A helix-borne methionine lay at the centre of the site that an antibody Fv was modelled to cover on ferrous iron transport protein A, with a glutamate beside it and a glycine-rich loop leading into the helix. All structures and outcomes described here were computed, from predictions of the binding interface, and none was measured.

The target sequence was: MRLCEVEPGRSVRVKRITGGPVGRFMEMGLLPGTEVKVVKRAPLGDPIEVIVRGYRLSLRLEEAKYLEVE

The starting design was: VH: QVQLVQSGAEVKKPGASVKVSCKASGYTFTKYFISWVRQAPGQGIEWMGWIYPKNDSTNYAQKVQGRVTMTTDRSTSTAYMDLRSLRSDDTAVYYCARVAFAGSSDSSYHLGIDVWGQGTTVTVSS VL: DVVMTQSPLSLPVTLGQPASISCRSSQSLVHSGGNSYVNWFQQRPGQSPRRLIYKTSNRASGVPDRFSGSGSGTDFTLKISRVEAEDVGFYYCMQMDYLPLTFGGGTKVEIK

Structure prediction before any mutation:
Amino acid sequence: MRLCEVEPGRSVRVKRITGGPVGRFMEMGLLPGTEVKVVKRAPLGDPIEVIVRGYRLSLRLEEAKYLEVE
Amino acid sequence: QVQLVQSGAEVKKPGASVKVSCKASGYTFTKYFISWVRQAPGQGIEWMGWIYPKNDSTNYAQKVQGRVTMTTDRSTSTAYMDLRSLRSDDTAVYYCARVAFAGSSDSSYHLGIDVWGQGTTVTVSS
Amino acid sequence: DVVMTQSPLSLPVTLGQPASISCRSSQSLVHSGGNSYVNWFQQRPGQSPRRLIYKTSNRASGVPDRFSGSGSGTDFTLKISRVEAEDVGFYYCMQMDYLPLTFGGGTKVEIK
Repeated sequence: MRLCEVEPGRSVRVKRITGGPVGRFMEMGLLPGTEVKVVKRAPLGDPIEVIVRGYRLSLRLEEAKYLEVE
Repeated sequence: QVQLVQSGAEVKKPGASVKVSCKASGYTFTKYFISWVRQAPGQGIEWMGWIYPKNDSTNYAQKVQGRVTMTTDRSTSTAYMDLRSLRSDDTAVYYCARVAFAGSSDSSYHLGIDVWGQGTTVTVSS
Repeated sequence: DVVMTQSPLSLPVTLGQPASISCRSSQSLVHSGGNSYVNWFQQRPGQSPRRLIYKTSNRASGVPDRFSGSGSGTDFTLKISRVEAEDVGFYYCMQMDYLPLTFGGGTKVEIK
């Protein structure tokens, strides 16, 4: 499952980074083993708001698709 | 003091394998990625891949995909790079390097490669 | 893969004078967050590289003030405001925005 496929209200854990803006992921702490809660989607479905290590982030679906989750 | 100390120089024949070690000290081994890069004689620096010791997650550069395996031994804080089916163009100095990110809690992190090993010369010749 | 193109390849400079090294990426390194994750390294003769700059413009700990980084998008620069004898060596940019990590081809700085 990819982070872009996770329904709002769910918490998941990053399994693997498969590509994409890895520098941004590492700066945000979106690394293998990190817990991510999907809070909501914008009205048009993109971007998504997530909670990572206690703070909120906005991710575009085109970025989130590179985070494999479990 | 943060240090990455690598194993000694290797001379190999084409078709052989080499395994380079990288002993980390002075920090929490599982809180940083370890990258492996190489520098051929008189040339620039090429990234080979990295490993996250916390869970052994890896990414490999496509050029070496299928020939390289990166592993760690958390009990000894040691990273390993195993390169197989060696060719003469694998002759290079191989470096391990620590990668800091948001989540490296031992100290103030500064994203990117922050510490380099001393290098390991691997010579592949017939 | 992002190609990082450095110029010049060789940079002879007079002691005490400024030096400037350019690095250009084959694609924009701007993300939704607006940051670029370019590092600069110095490799003195016979030594392993050491980091000078992270996140395009931030000086690493222990690096003298004469080193500075700047840039955005595709164009990035390392400057040495007053070159000293100990600054001789090779300089490399690296982008960490996208996998694989890629380095520039290097710039040899030498005293003329």

Numbering runs sequentially along each chain rather than by an antibody scheme. Binder residues are marked VH or VL, and unmarked residues belong to the target.

The first mutant, VH Trp50→Met/VH Ala102→Trp/VL Ser32→Lys, altered a tryptophan against Val22 and Met26, an alanine whose backbone hydrogen-bonded to Met26 and Arg53, and a serine bonded to Arg24. So edited, the binder was predicted to bind less strongly than the starting design. VH Trp102 reached Gly29, but those hydrogen bonds disappeared and VH Met50 missed Val22, losses that probably outweighed the gain.

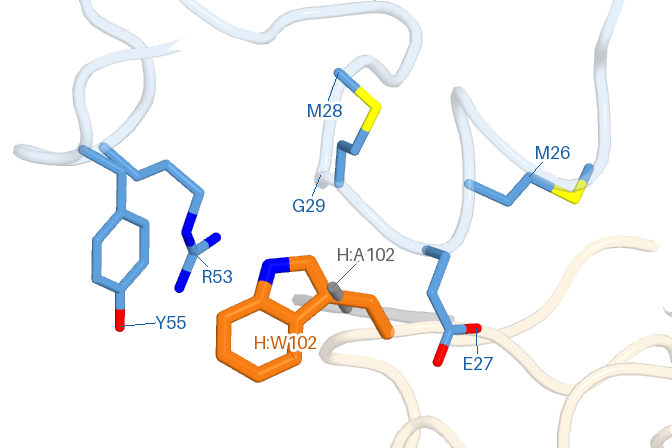
VH Ala102→Trp near Met26, Glu27 and Gly29, with the old side chain gray, the new one orange and target residues blue. In every panel, a dashed line is a polar contact in that particular model; the text counts only contacts that most of the models share.

In VH Leu111→Ile/VL Ser32→His/VL Tyr37→Asp, the original residues touched, respectively, Met26, Arg24, and the helix at Gly23, Arg24 and Glu27. Against the starting design, this mutant likely lost on binding. VH Ile111 and VL His32 still contacted the helix, but VL Asp37 traded aromatic packing for a negative charge close to Glu27, suggesting repulsion.

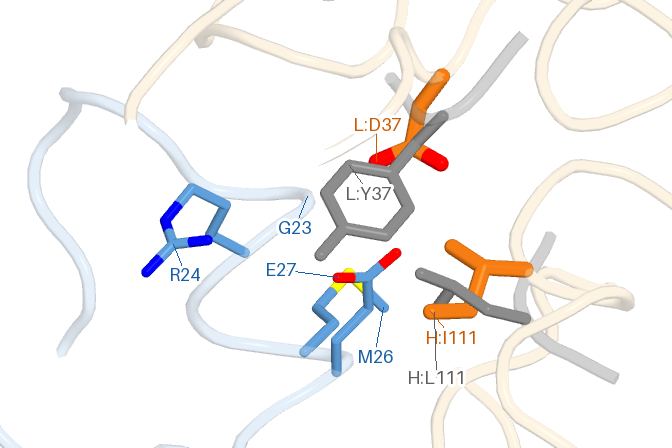
VL Tyr37→Asp/VH Leu111→Ile beside Gly23, Arg24, Met26 and Glu27.

VH Asn59→Tyr/VH Gly103→Trp/VL Asp97→Phe replaced an asparagine bonded to the Ile17 backbone, a glycine that grazed Arg53, and an aspartate paired through its backbone with Val22 and Gly23. Modelling suggested that the binder gained affinity, and it became the best design so far. VH Trp103 hydrogen-bonded to the Glu27 backbone and spread across Met28, Gly29, Leu31, Arg53 and Tyr55, while VH Tyr59 met Thr18 and VL Phe97 added Pro21. The indole's coverage of a largely unused surface was a plausible cause, although no replacement was tested alone.

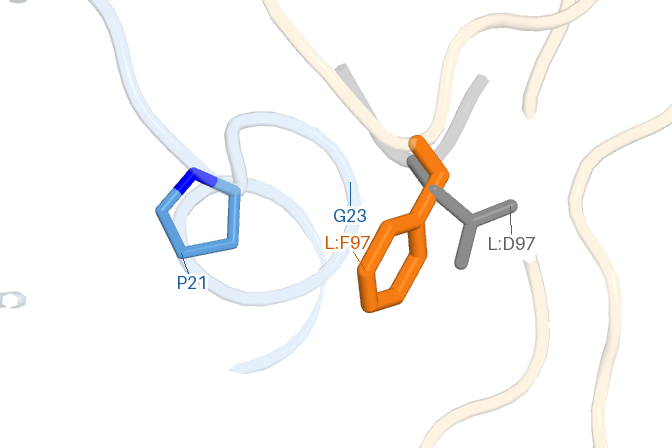
VL Asp97→Phe next to Pro21 and Gly23.

On this new background, VH Tyr59→Phe/VH Phe101→Thr/VL Leu101→Gly changed the ring on Thr18, a ring on Met26 and Leu31, and a leucine at the fringe of Val22. With these replacements the binder was expected to bind about as strongly, and they were not kept. VH Phe59 still met Thr18 and VH Thr101 still met Met26, so neither the tyrosine hydroxyl nor the ring on Leu31 appeared essential.

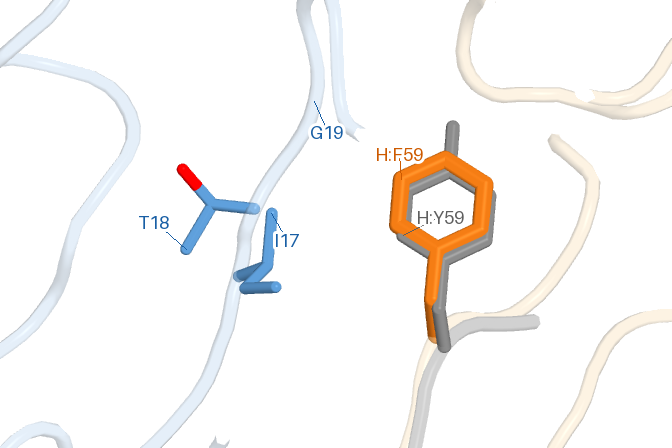
VH Tyr59→Phe alongside Ile17, Thr18 and Gly19.

VH Tyr59→Asn/VH Trp103→Val/VL Tyr37→Phe involved the Thr18 contact, the indole spanning Met28, Gly29, Arg53 and their neighbours, and a tyrosine hydrogen-bonded to Glu27. Against the best design so far, it likely lost heavily on binding. VH Asn59 recovered its bond to Ile17, but VH Val103 scarcely reached Arg53, and VL Phe37 lacked the hydroxyl for Glu27, which bonded to VL Asn35 instead. The uncovered surface probably explained part of the decline.

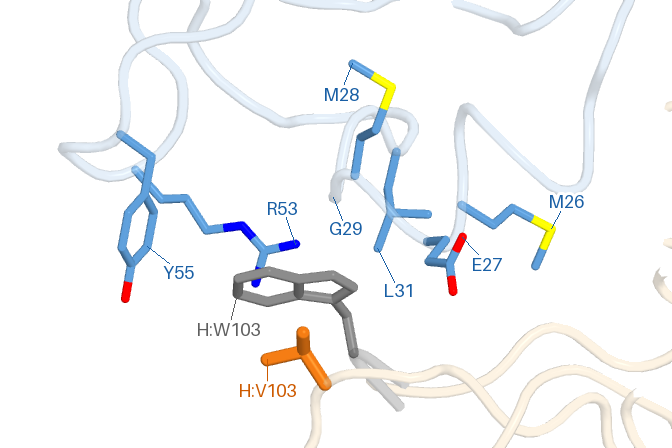
VH Trp103→Val facing Glu27, Met28, Gly29, Arg53 and Tyr55.

The next mutant, VH Asn55→Ser/VL Tyr98→Ala/VL Leu99→Asp, changed an asparagine bonded to the Lys15 backbone, a tyrosine over Gly20 and Pro21, and a leucine that lay against Gly19 and Val22 with its backbone bonded to Gly20. Modelling suggested a large loss of affinity. The binder could not be placed reliably, so no new contacts could be assigned. Removing a ring and introducing a charge at this nonpolar loop may have undermined the fit.

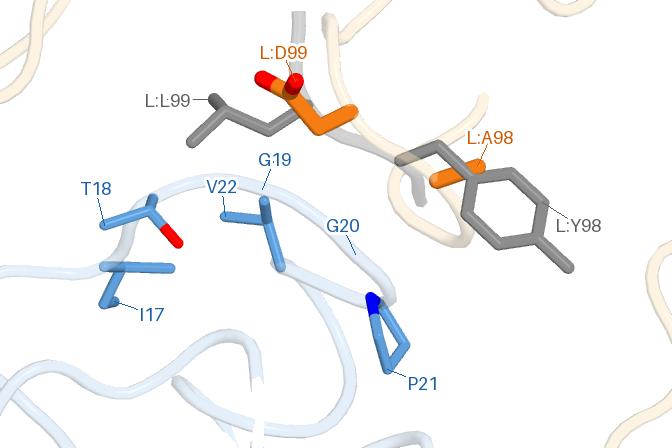
VL Tyr98→Ala/VL Leu99→Asp with the target segment from Ile17 to Val22.

In VH Ala102→Pro/VL Met96→Leu/VL Phe97→Ser, the alanine by then had no lasting contact, the methionine touched Met26 and bonded to Gly23, and the phenylalanine touched Pro21 and bonded to Val22 and Gly23. Once edited in this way, the binder was predicted to bind more strongly, and it became the best design so far. VH Pro102 rested on Glu27, and VL Leu96 and VL Ser97 preserved the backbone bonds. Nearby, VL His31 met Pro21, while VL Ser32 and VL Asn35 bonded to Arg24 and Glu27, respectively. Proline may have stiffened CDR-H3, and the smaller serine may have let CDR-L1 settle closer.

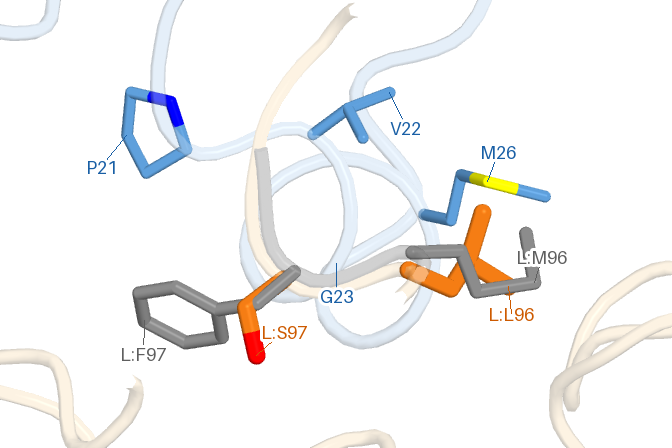
VL Met96→Leu/VL Phe97→Ser near Pro21, Val22, Gly23 and Met26.

VH Val99→Leu/VL Tyr98→Trp/VL Leu99→Trp enlarged a valine at the edge of Met26, the tyrosine over Gly20 and Pro21, and the leucine now nestled among Ile17, Gly19 and Val22. Compared with the best design so far, it likely bound far less well. VH Leu99 reached Met26 and VL Trp98 kept the tyrosine's contacts, but VL Trp99 missed Ile17, and CDR-H2 lost contacts with Lys15, Arg16 and Thr18. The added bulk may have levered the binder away from that stretch.

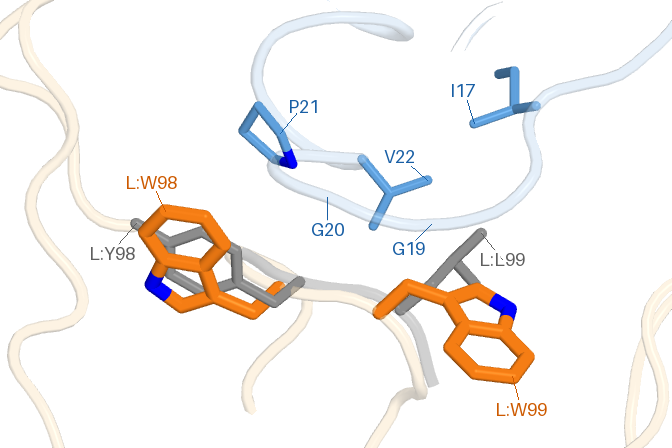
VL Tyr98→Trp/VL Leu99→Trp beside Ile17, Gly19, Gly20, Pro21 and Val22.

VH Tyr52→Ile/VH Asn55→Met/VH Trp103→Ala replaced a tyrosine on Pro32, the asparagine contacting Lys15 and Pro32, and the indole on Met28, Gly29, Arg53 and Tyr55. The models indicated that the binder lost affinity. VH Ile52 and VH Met55 retained Pro32, and VH Ser57 took over the bond to Lys15, but VH Ala103 only brushed Arg53. The vacated patch was the most evident explanation.

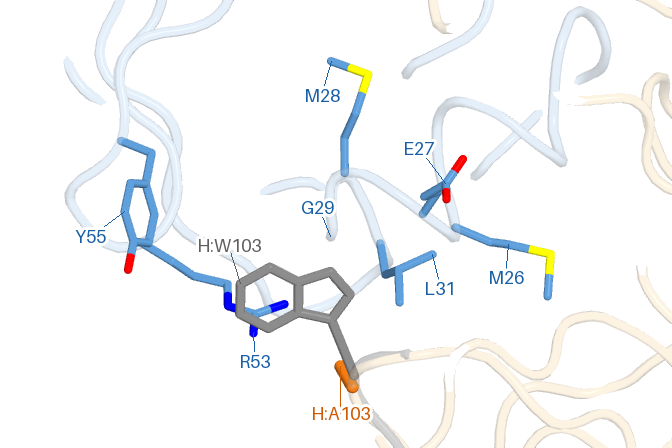
VH Trp103→Ala opposite Met28, Gly29, Arg53 and Tyr55.

In VH Thr58→Ser/VH Pro102→Ile/VL Gly33→Lys, the proline lay on Glu27, whereas the threonine and glycine merely skirted Arg16 and Arg24. Thus modified, the binder was expected to bind about as strongly, and the mutant was set aside. VH Ile102 still touched Glu27, VH Ser58 remained marginal, and VL Lys33 found no stable partner. The bonds from VL Ser32 and VL Asn35 lapsed, suggesting that neither they nor the proline was indispensable.

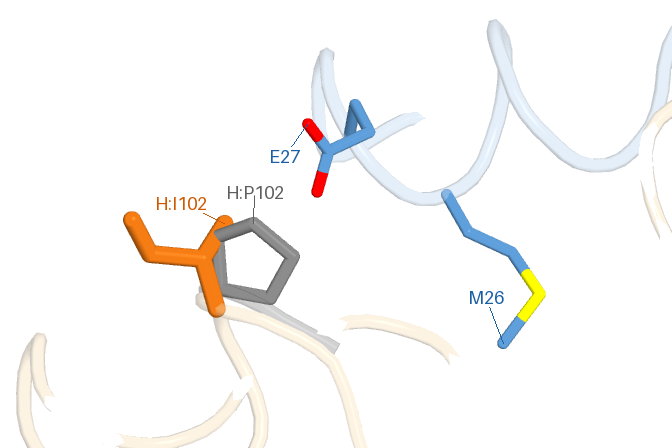
VH Pro102→Ile next to Met26 and Glu27.

VH Phe33→Ile/VL Leu99→Met/VL Leu101→Met exchanged a ring on Met26 and Pro32, the leucine among Ile17, Gly19 and Val22, and the leucine bordering Val22. Against the best design so far, it likely fell behind on binding. VH Ile33 hardly reached the target, VL Met99 missed Ile17, and VL Met101 made no persistent contact. Since all the replacements were hydrophobic, shape seemed to matter as well as nonpolar character.

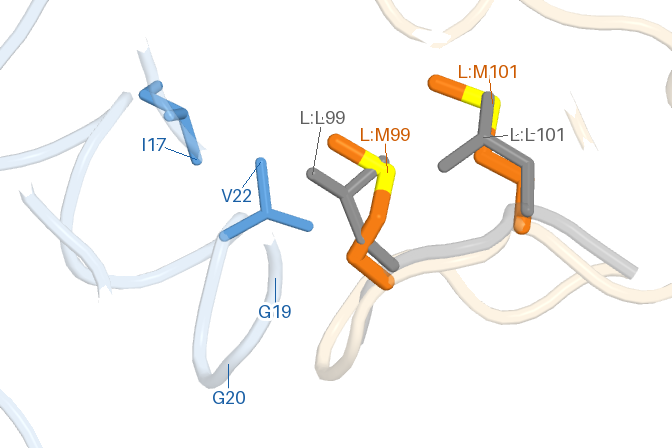
VL Leu99→Met/VL Leu101→Met near Ile17, Gly19, Gly20 and Val22.

VH Ser57→Val/VH Trp103→Glu/VL Tyr98→Trp altered a serine against Arg16 and Pro32, the indole on the Arg53 patch, and the tyrosine over Gly20 and Pro21. Modelling suggested that the binder roughly retained its affinity, and the best design so far stood. VH Val57 and VL Trp98 reproduced their predecessors' contacts, while VH Glu103 touched Leu31 and formed a salt bridge with Arg53. Charge pairing apparently compensated for the lost aromatic packing. The tolerance of VL Trp98 here also pointed to its companion replacements as the likelier cause of the earlier large loss.

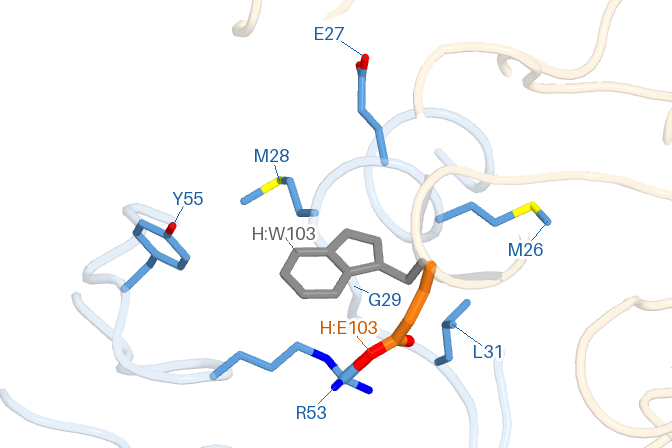
VH Trp103→Glu among Gly29, Leu31, Arg53 and Tyr55.

VH Asn55→Trp/VH Trp103→Leu/VL Leu99→Thr changed the asparagine at Lys15 and Pro32, the same indole, and the leucine against Ile17, Gly19 and Val22. With these replacements the binder was predicted to bind less strongly. VH Trp55 found Arg13, Pro32 and Gly33, and VH Leu103 touched Gly29, Leu31 and Arg53 but left Met28, Tyr55 and the Glu27 backbone. VL Thr99 gave up Ile17 and Gly19. Either of the smaller side chains could have been responsible.

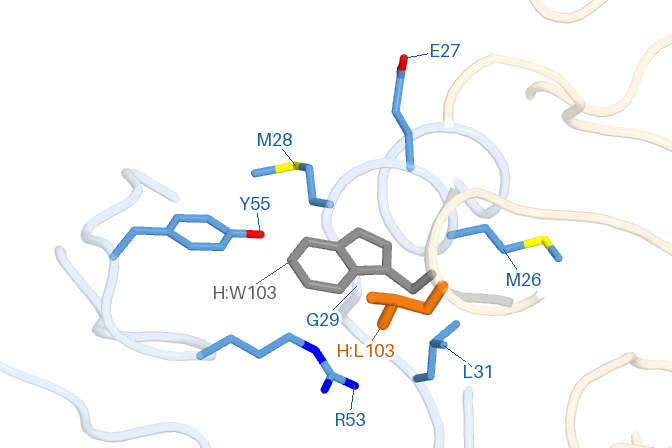
VH Trp103→Leu beside Met28, Gly29, Leu31, Arg53 and Tyr55.

In VH Ser57→Asn/VH Trp103→Val/VL Ser97→Asp, the outgoing residues contacted, in turn, Arg16 and Pro32, the Arg53 patch, and the backbone of Val22 and Gly23. Set against the best design so far, the mutant likely lost on binding. VH Asn57 bonded to the Lys15 backbone and VL Asp97 kept its backbone bonds, but VH Val103 touched only Arg53. Valine presumably offered neither the reach of tryptophan nor the charge of glutamate.

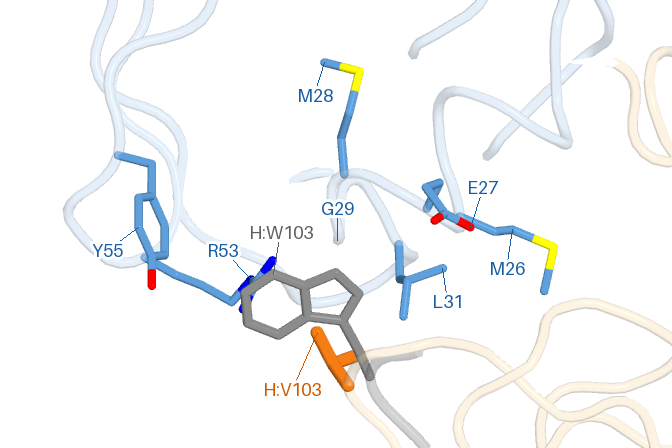
VH Trp103→Val with Glu27, Gly29, Leu31, Arg53 and Tyr55.

VL His31→Asp/VL Ser97→Ile/VL Leu99→Gln replaced a histidine that touched Pro21 and Arg24 and bonded to Glu63, the serine paired with Val22 and Gly23, and the leucine along the loop from Ile17 to Val22. Modelling suggested a steep fall in affinity. VL Ile97 kept the backbone bonds and added Pro21, but VL Asp31 retained only Arg24, and VL Gln99 only Val22, losing the bond to Gly20. An acid near Glu63 and a polar group at the nonpolar loop were both plausible causes.

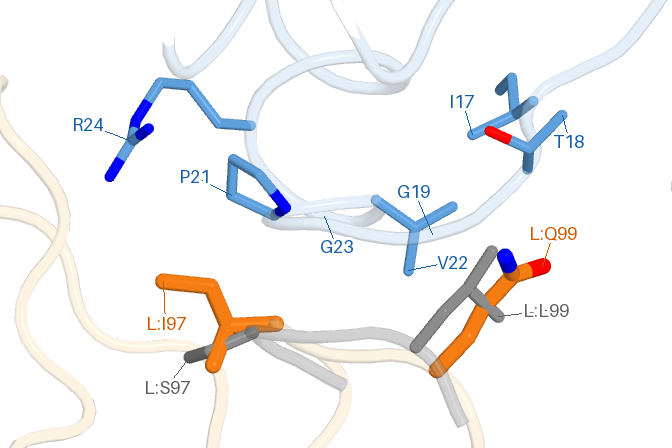
VL Ser97→Ile/VL Leu99→Gln near Ile17, Gly19, Pro21, Val22 and Gly23.

The best design overall was therefore the seventh mutant, which differed from the start by VH Asn59→Tyr/VH Ala102→Pro/VH Gly103→Trp/VL Met96→Leu/VL Asp97→Ser. Its interface was modelled with confidence, and it was predicted to bind more strongly than the starting design.

Its sequence was: VH: QVQLVQSGAEVKKPGASVKVSCKASGYTFTKYFISWVRQAPGQGIEWMGWIYPKNDSTYYAQKVQGRVTMTTDRSTSTAYMDLRSLRSDDTAVYYCARVAFPWSSDSSYHLGIDVWGQGTTVTVSS VL: DVVMTQSPLSLPVTLGQPASISCRSSQSLVHSGGNSYVNWFQQRPGQSPRRLIYKTSNRASGVPDRFSGSGSGTDFTLKISRVEAEDVGFYYCMQLSYLPLTFGGGTKVEIK

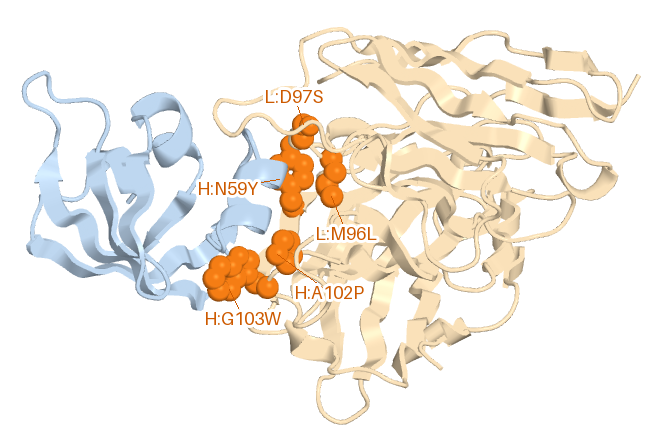
The final complex, with the target pale blue, the binder pale orange and the side chains that differ from the start shown as orange spheres.

Because replacements always came in groups, the preferences at individual positions remained inferences. The predictions favoured tryptophan at VH 103 to cover Met28, Gly29, Arg53 and Tyr55, with glutamate a possible alternative through its salt bridge to Arg53. Alanine, valine and leucine there appeared only in mutants predicted to bind more weakly. They also favoured leucine at VL 99, fitted against Ile17, Gly19 and Val22, since every bulkier, more flexible, polar or charged substitute accompanied a predicted loss.

Between these anchors, the favoured binder kept aromatic rings at VH 33 and VH 50 around Met26, met Glu27 with VL Tyr37 and VL Lys55, and reached Glu63 with VL His31. It held the start of the helix through backbone bonds from VL 96 and VL 97, which survived varied side chains. The predictions left some latitude at VH 101, at VH 102 and among aromatics at VH 59 and VL 98, but argued against acids facing Glu27 or Glu63 and against disturbing the nonpolar fit along the glycine-rich loop.